Mutations in a nanobody modelled against a DUF1902 domain-containing protein

The starting design was a 126-residue nanobody, modelled with all three CDR loops and part of its framework against a DUF1902 domain-containing protein from Nitrospirota. All structures and mutation effects were inferred from computational predictions, not measured. Residues are numbered sequentially along each chain, not by an antibody scheme.

Target sequence: MDDKNYLFAIRHRDGGVTLYIDEAYAQERGADMSKLVKIEIPKDLFINGTVQQVREYVANYLEALETGSAKG

Starting nanobody: QVQLQESGGGLVQAGGSLRLSCAASGSLYNIIILGWYRQAPGKEREFVAGIFYNGNPAYADSVKGRFTISRDNAKNTVYLQMNSLKPEDTAVYYCAVRQIEYASYSDRYNRIVIYWGQGTQVTVSS

Here is the predicted structure of the unmutated complex.
């Protein structure tokens, strides 16, 4: 079995991030599934990370994806 | 709100075993991990063992092979079977759950919340 841990996230235009435990929850909450990003979270961060640390990790991940996609 | 009630702590001789229980109740949803942390006098609270949302267990290196975490699917209860106990396992053991909670009106600012039990003392004498 996959021993990795994931969250799902959407970054909004104002820079805020919404987190979801899985795709089913995101769909239930009415998320735009075309914007949903699956993000591997390090185990230590899940176990010991503060709320802010997890949110910062996710925000940085999403920013890196946007920058890398733009190739600017 | 989430309430966590630990039980099963006590005094045991080195080499002995204990089984801790944690009953979780309340608004349990979007659970990331449910498990155990411990804190010895003068030390920081540390992770011991937990079960992730996907069913996978995790253990601190110091307890691997000696401790086993399990969950009763019919109950919101997790157990920590502690074997081959050592004096350095002496600590207050806290049950904890981390879960994703949303603000009452908007998903944009949902957050990760941790809830703690009150703790149960485990003392391992040499």
């Amino acid at each position: 079995m996959d021993d990795k841990n994931y969250l799902f996230a959407i970054r909004h235009r104002d820079g805020g991030v919404t987190l979801y435990i899985d795709e089913a929850y995101a769909q239930e909450r009415g998320a735009d599934m075309s914007k949903l990003v699956k993000i591997e979270i390090p185990k230590d961060l899940f176990i010991n990370g503060t709320v802010q640390q997890v949110r910062e990790y996710v925000a940085n991940y999403l920013e890196a994806l946007e920058t890398g996609s733009a190739k600017g | 709100q989430v309430q966590l009630q630990e039980s099963g702590g006590g005094l045991v001789q080195a080499g002995g075993s204990l089984r801790l229980s944690c009953a979780a109740s309340g608004s349990l949803y979007n659970i990331i991990i449910l498990g155990w942390y411990r804190q010895a006098p003068g030390k920081e609270r540390e992770f011991v063992a937990g079960i992730f949302y996907n069913g996978n267990p995790a253990y601190a290196d110091s307890v691997k092979g000696r401790f086993t975490i399990s969950r009763d699917n019919a109950k919101n209860t997790v157990y920590l079977q502690m074997n081959s106990l050592k004096p350095e396992d002496t600590a207050v053991y806290y049950c904890a759950v981390r879960q994703i909670e949303y603000a009452s009106y908007s998903d944009r600012y949902n957050r990760i919340v941790i809830y703690w039990g009150q703790g149960t003392q485990v003392t391992v004498s040499s």

The binder's I32, Y37, F47, F52 and R98 gathered around a target helix carrying F46 and I47. CDR3 reached the target strand containing T18 and L19, with the binder's I112 resting on L19 and on V51 and V54 of a second helix. The binder's D107 and R108 formed salt bridges with target R29 and D14, respectively, and CDR2 hydrogen bonded to the backbone near the target's N-terminus. This design was the first lead, and each step was built on and compared with the current lead.

Step 1. R98→K, in CDR3, left predicted binding about the same, and the lead was unchanged. Arginine had hydrogen bonded to the backbone of target F46 and G49 and packed against I47. Lysine kept those bonds and added one to the I47 backbone, but lost the packing. Backbone carbonyls at the end of a helix are good partners for a positive group, which may be why either residue served.

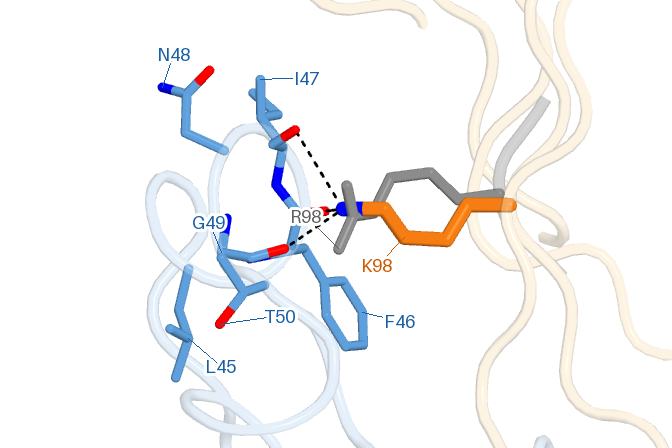
R98→K beside target F46, I47 and G49, with the old side chain in gray, the new one in orange and target residues in blue. In every panel, a dashed line is a polar contact in that particular model; the text goes by what most predictions agree on, which may be fewer bonds.

Step 2. I32→L, in CDR1, outperformed the starting design in silico and became the current lead. Both residues packed against target F46, so the visible differences lay elsewhere. The binder's Y53 gained packing on target N5 and F46, and its N54 gained a hydrogen bond to N5, while its D107 lost a backbone hydrogen bond to target T18. Leucine branches farther from the backbone than isoleucine, and that shape may have let CDR2 settle closer.

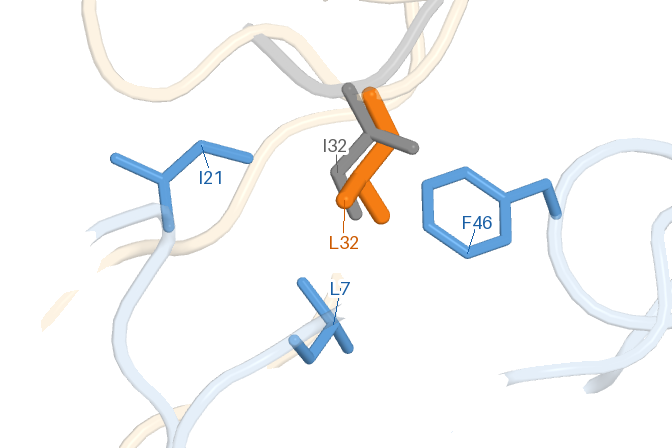
I32→L with target L7, I21 and F46.

Step 3. With R111→S, in CDR3, the design was expected to bind about as well as the current lead, which was retained. Arginine had made no consistent contact with the target, and serine only grazed target V51. Removing a long, charged side chain probably mattered little because it lay outside the working interface.

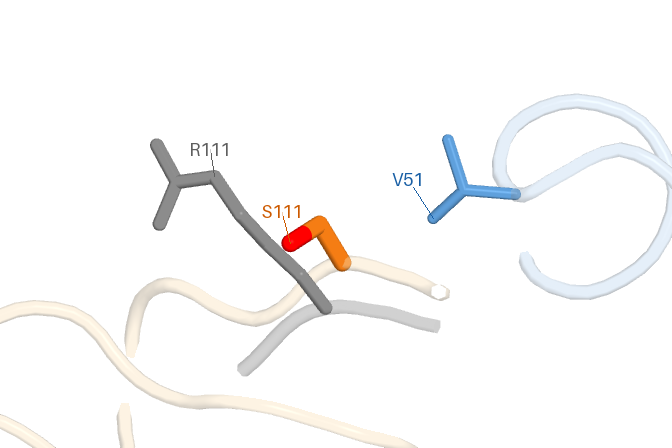
R111→S with target V51.

Step 4. I112→R, in CDR3, produced a far poorer predicted binder and was dropped. Isoleucine had packed against target V51 and V54. The mutant could not be placed on the target with confidence, so its contacts could not be read. A likely explanation is that a long, charged side chain was ill suited to this nonpolar helix face, where burying a charge would be costly.

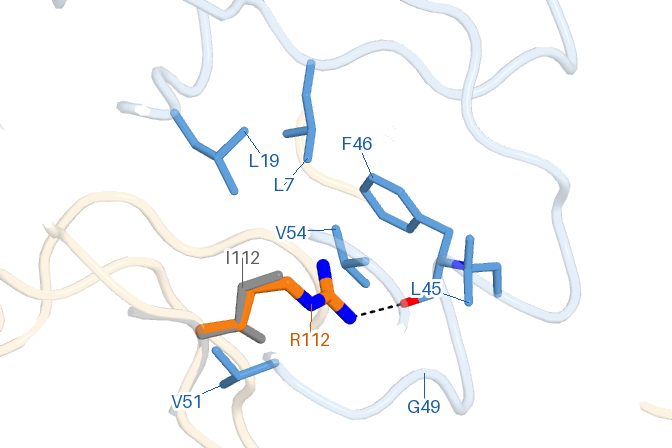
I112→R with target L19, F46, V51 and V54.

Step 5. Y109→V, in CDR3, gave a better predicted binder, which became the current lead. Tyrosine had only brushed target R55, and valine made no lasting contact. The binder's N110 also lost its backbone hydrogen bond to R55. These contacts did not explain the gain. A β-branched residue may have favored a suitable loop shape, but that is conjecture.

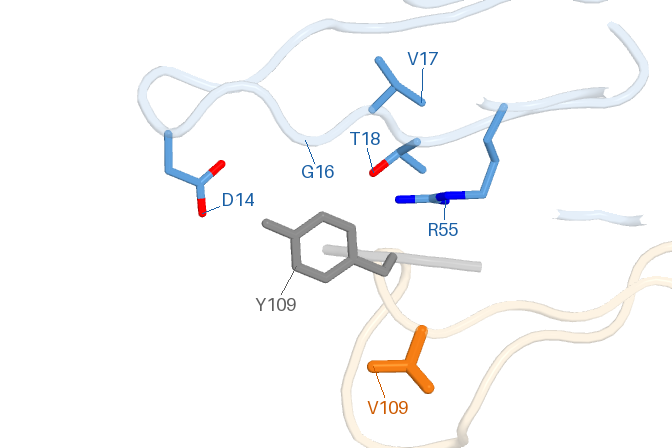
Y109→V with target V17, T18 and R55.

Step 6. R111→S, now in the design carrying V109, performed on a par with the current lead in silico and was not adopted. Arginine and serine each made only glancing contact with target V51. The binder's Y102 gained packing on target R29, and its N110 recovered the backbone hydrogen bond to R55, without any clear benefit.

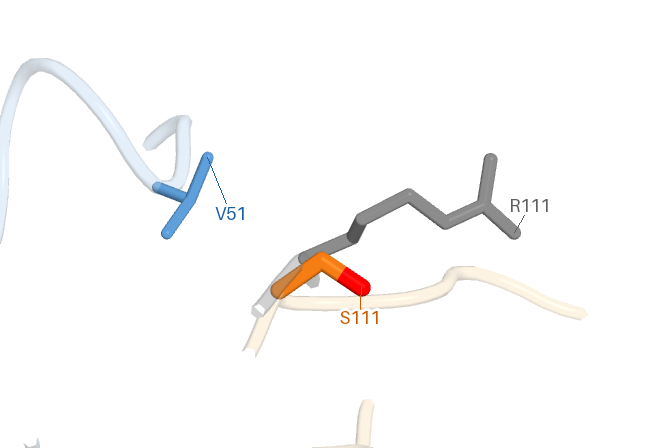
R111→S with target V51.

Step 7. After R98→G, the design was expected to be a far weaker binder, and the mutation was discarded. In the current lead, arginine hydrogen bonded to the backbone of target F46, I47 and G49 and packed against I47 and N48. No reliable binding position emerged for the glycine variant. Glycine has no side chain to reach that helix end, and it may also have loosened the base of CDR3. Together with the tolerated lysine in step 1, this suggested a need for a long, positively charged hydrogen bond donor.

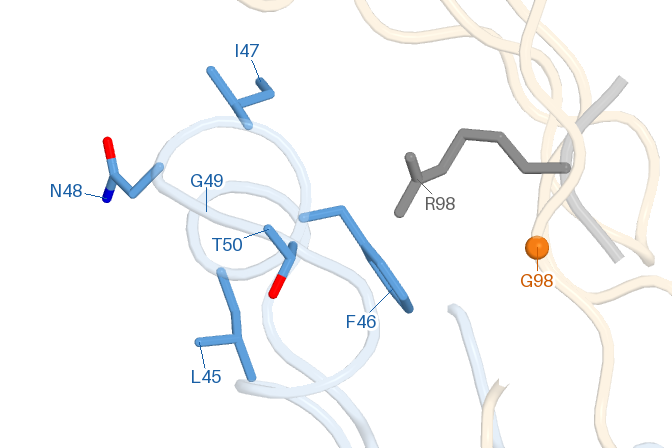
R98→G with target F46, I47, N48 and G49.

Step 8. I100→L, in CDR3, was expected to be a stronger binder and took over as the current lead. Isoleucine had packed against target L7, whereas leucine packed against L19 and Y20, on the strand that CDR3 already engaged. The binder's R108 also gained a hydrogen bond to target H12. Since the two residues match in size and are both nonpolar, the gain probably came from a better fit of shape along that strand.

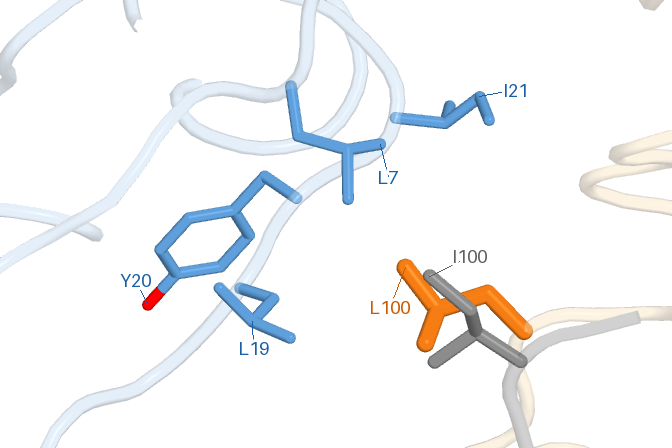
I100→L with target L7, L19, Y20 and I21.

Step 9. R108→Y, in CDR3, made little difference to predicted binding, so arginine stayed. Tyrosine preserved the packing on target H12 and the backbone hydrogen bond to T18. It gave up the hydrogen bond to H12, the salt bridge with D14 and a backbone hydrogen bond to R55. Elsewhere, the binder's N30 gained a hydrogen bond to target Y25, and its Y102 packed on R29. Either those gains offset the losses, or the lost polar contacts had contributed little.

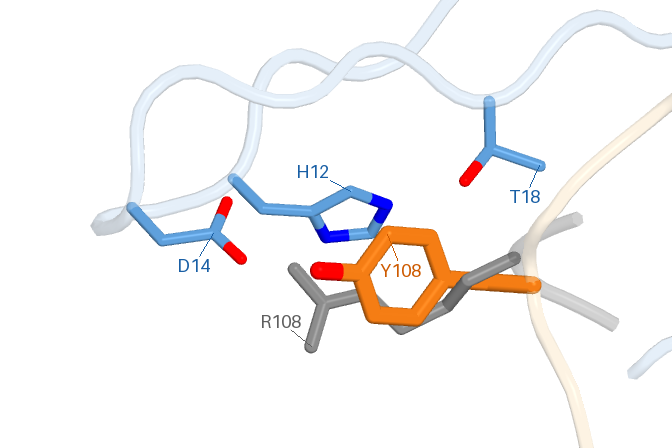
R108→Y with target H12, D14 and T18.

Step 10. R111→S, this time alongside L100, neither outperformed nor underperformed the current lead in silico and was left out. Both side chains again just skimmed target V51. The same result in three backgrounds supported the view that arginine added little here.

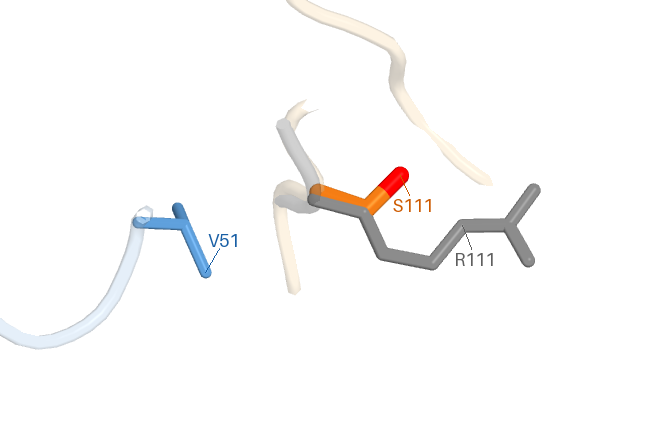
R111→S with target V51.

Step 11. D107→P, in CDR3, yielded a comparable predicted binder, and the current lead stood. Aspartate had packed against target R29 and formed a salt bridge with it. Proline lay only lightly against T18 and R29, while the binder's Y102 picked up packing on R29. The loop thus accepted a rigid, uncharged residue. The salt bridge may have been worth little, as is common for ion pairs exposed to water.

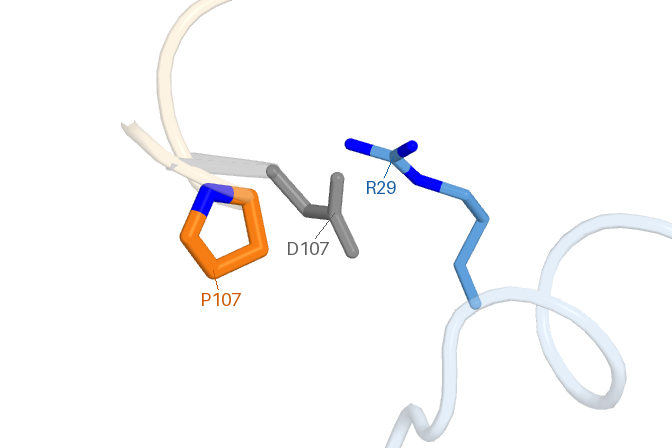
D107→P with target R29.

Step 12. F52→Y and Y53→L in CDR2, combined with R111→L and I112→Q in CDR3, underperformed the current lead in silico by a wide margin, and none was kept. The binder's Y52 packed on target N5, K43, F46 and I47, as phenylalanine had. Its Y53 had packed on N5 and F46 and hydrogen bonded to the Y6 backbone, whereas L53 packed only on I21, which the binder's L100 now also touched. L111, like arginine, scarcely reached target V51. Q112 kept the packing on V51 and added a hydrogen bond to the G49 backbone. A polar amide on that nonpolar helix face was a plausible liability given step 4, as was the loss of the Y53 contacts, but no single mutation could be blamed.

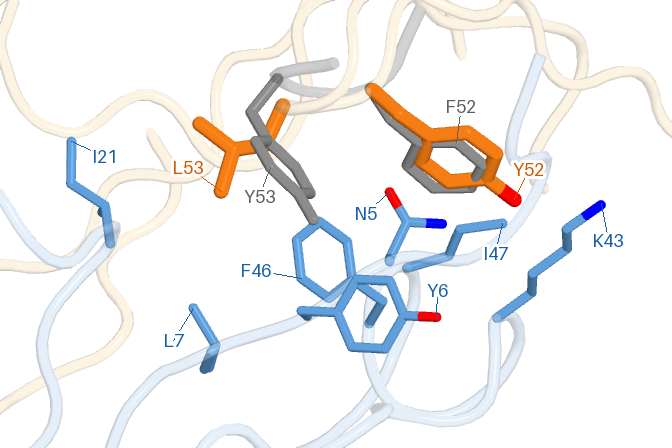
F52→Y and Y53→L with target N5, Y6, I21, K43, F46 and I47.

Step 13. Predicted binding was essentially unchanged by N110→Q, in CDR3, and asparagine was retained. Both amides hydrogen bonded to the backbone of target L19 and packed against that residue. The longer glutamine also packed on T18, while the binder's R108 lost its hydrogen bond to target H12. The shared amide probably preserved the main interaction with the strand.

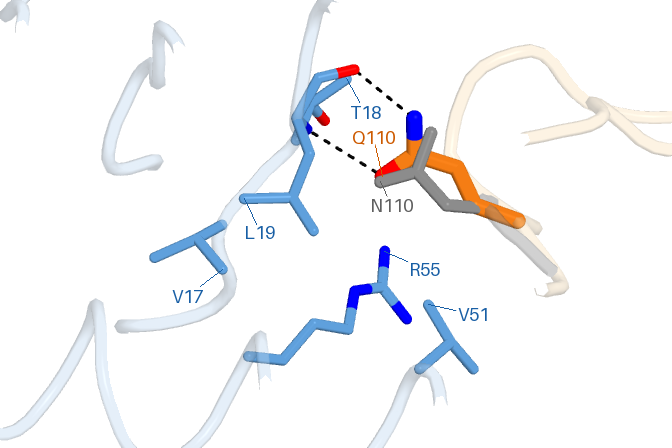
N110→Q with target T18, L19, V51 and R55.

Step 14. D107→E was expected to be neither a stronger nor a weaker binder, and it was not carried forward. Although glutamate kept the negative charge, it made only faint contact with target R29, without aspartate's packing or salt bridge. As in step 11, that ion pair appeared dispensable.

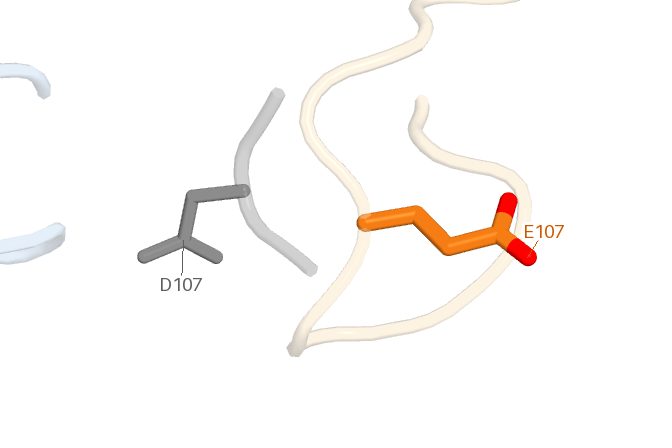
D107→E, with the old binder overlaid on the new pose and no target residue near enough to be drawn.

Step 15. F52→L in CDR2, together with Y102→A, D107→P and I114→T in CDR3, outperformed the current lead in silico, and all four were adopted. The binder's L52 kept phenylalanine's packing on target K43 and F46 but not on N5 and I47. Its Y102 had hydrogen bonded to the L19 backbone and packed on L19 and Y25, whereas alanine only brushed R29. P107 exchanged the R29 salt bridge for light contact with T18 and R29, and neither residue at binder position 114 engaged the target consistently.

The binder's Y53 left target N5, Y6 and F46 and hydrogen bonded to D22, while its R98 gained a bond to the L45 backbone. Smaller side chains may have allowed the loops to reseat. D107→P alone had been neutral in step 11, but the gain could not be assigned to any one mutation.

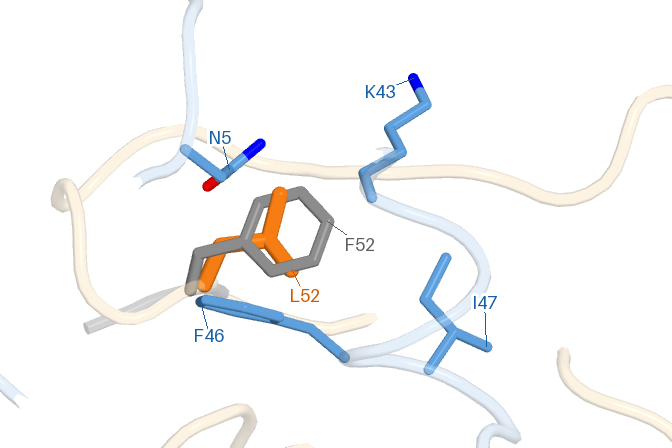
F52→L with target N5, K43, F46 and I47.

Step 16. R108→K matched the current lead in silico and did not replace it. Arginine had packed against and hydrogen bonded to target H12. Lysine lost both interactions and kept only the backbone hydrogen bond to T18. That bond had also survived with tyrosine in step 9, suggesting that the backbone mattered more than the side chain here.

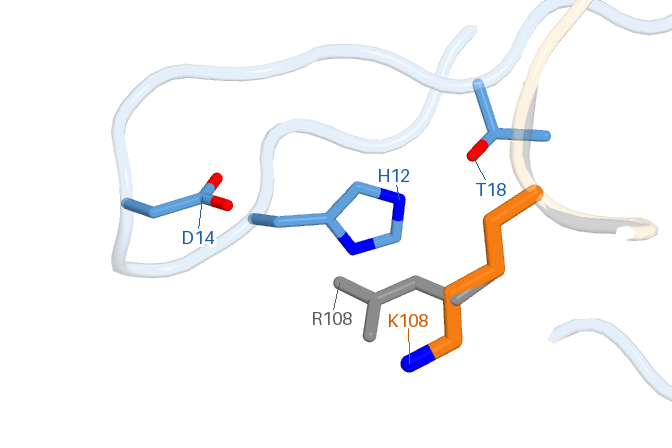
R108→K with target H12, D14 and T18.

The best design overall came from step 15 and carried I32→L, F52→L, I100→L, Y102→A, D107→P, Y109→V and I114→T. It was a far better predicted binder than the starting design, and its interface was modelled with confidence.

Final nanobody: QVQLQESGGGLVQAGGSLRLSCAASGSLYNILILGWYRQAPGKEREFVAGILYNGNPAYADSVKGRFTISRDNAKNTVYLQMNSLKPEDTAVYYCAVRQLEAASYSPRVNRIVTYWGQGTQVTVSS

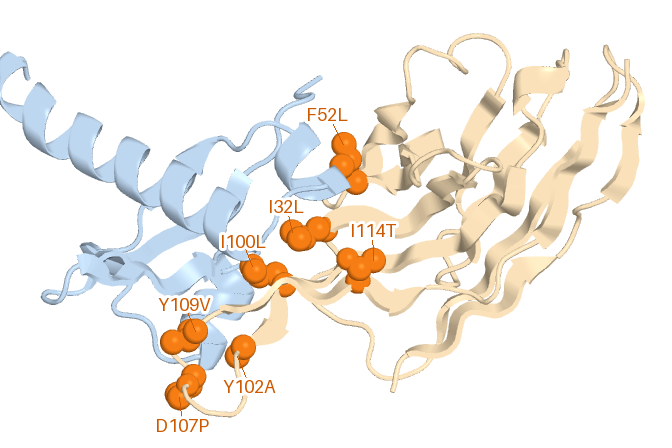
The whole final complex, with the target in pale blue, the binder in pale orange and side chains that differ from the start as orange spheres.

The predictions favored a binder that covered the target's nonpolar patches and satisfied its exposed backbone. At the helix bearing target F46 and I47, they favored a long, positive side chain at binder position 98, surrounded by nonpolar packing from L32, I33, F47 and L52. Along target L19 and Y20, they preferred leucine to isoleucine at binder position 100 and accepted either amide at 110. Against target V51 and V54, they favored the nonpolar isoleucine at 112. In the final model, the binder's Y53, N54 and N56 added hydrogen bonds to target D22 and the N-terminal loop, though their individual value was not tested.

Binder positions 107, 108 and 111 tolerated varied side chains, and the salt bridges to target R29 and D14 appeared optional. Valine was preferred to tyrosine at 109 for reasons the contacts did not reveal. The predictions argued most clearly against removing the side chain at binder position 98 or placing arginine at 112, and also against the combined mutations of step 12.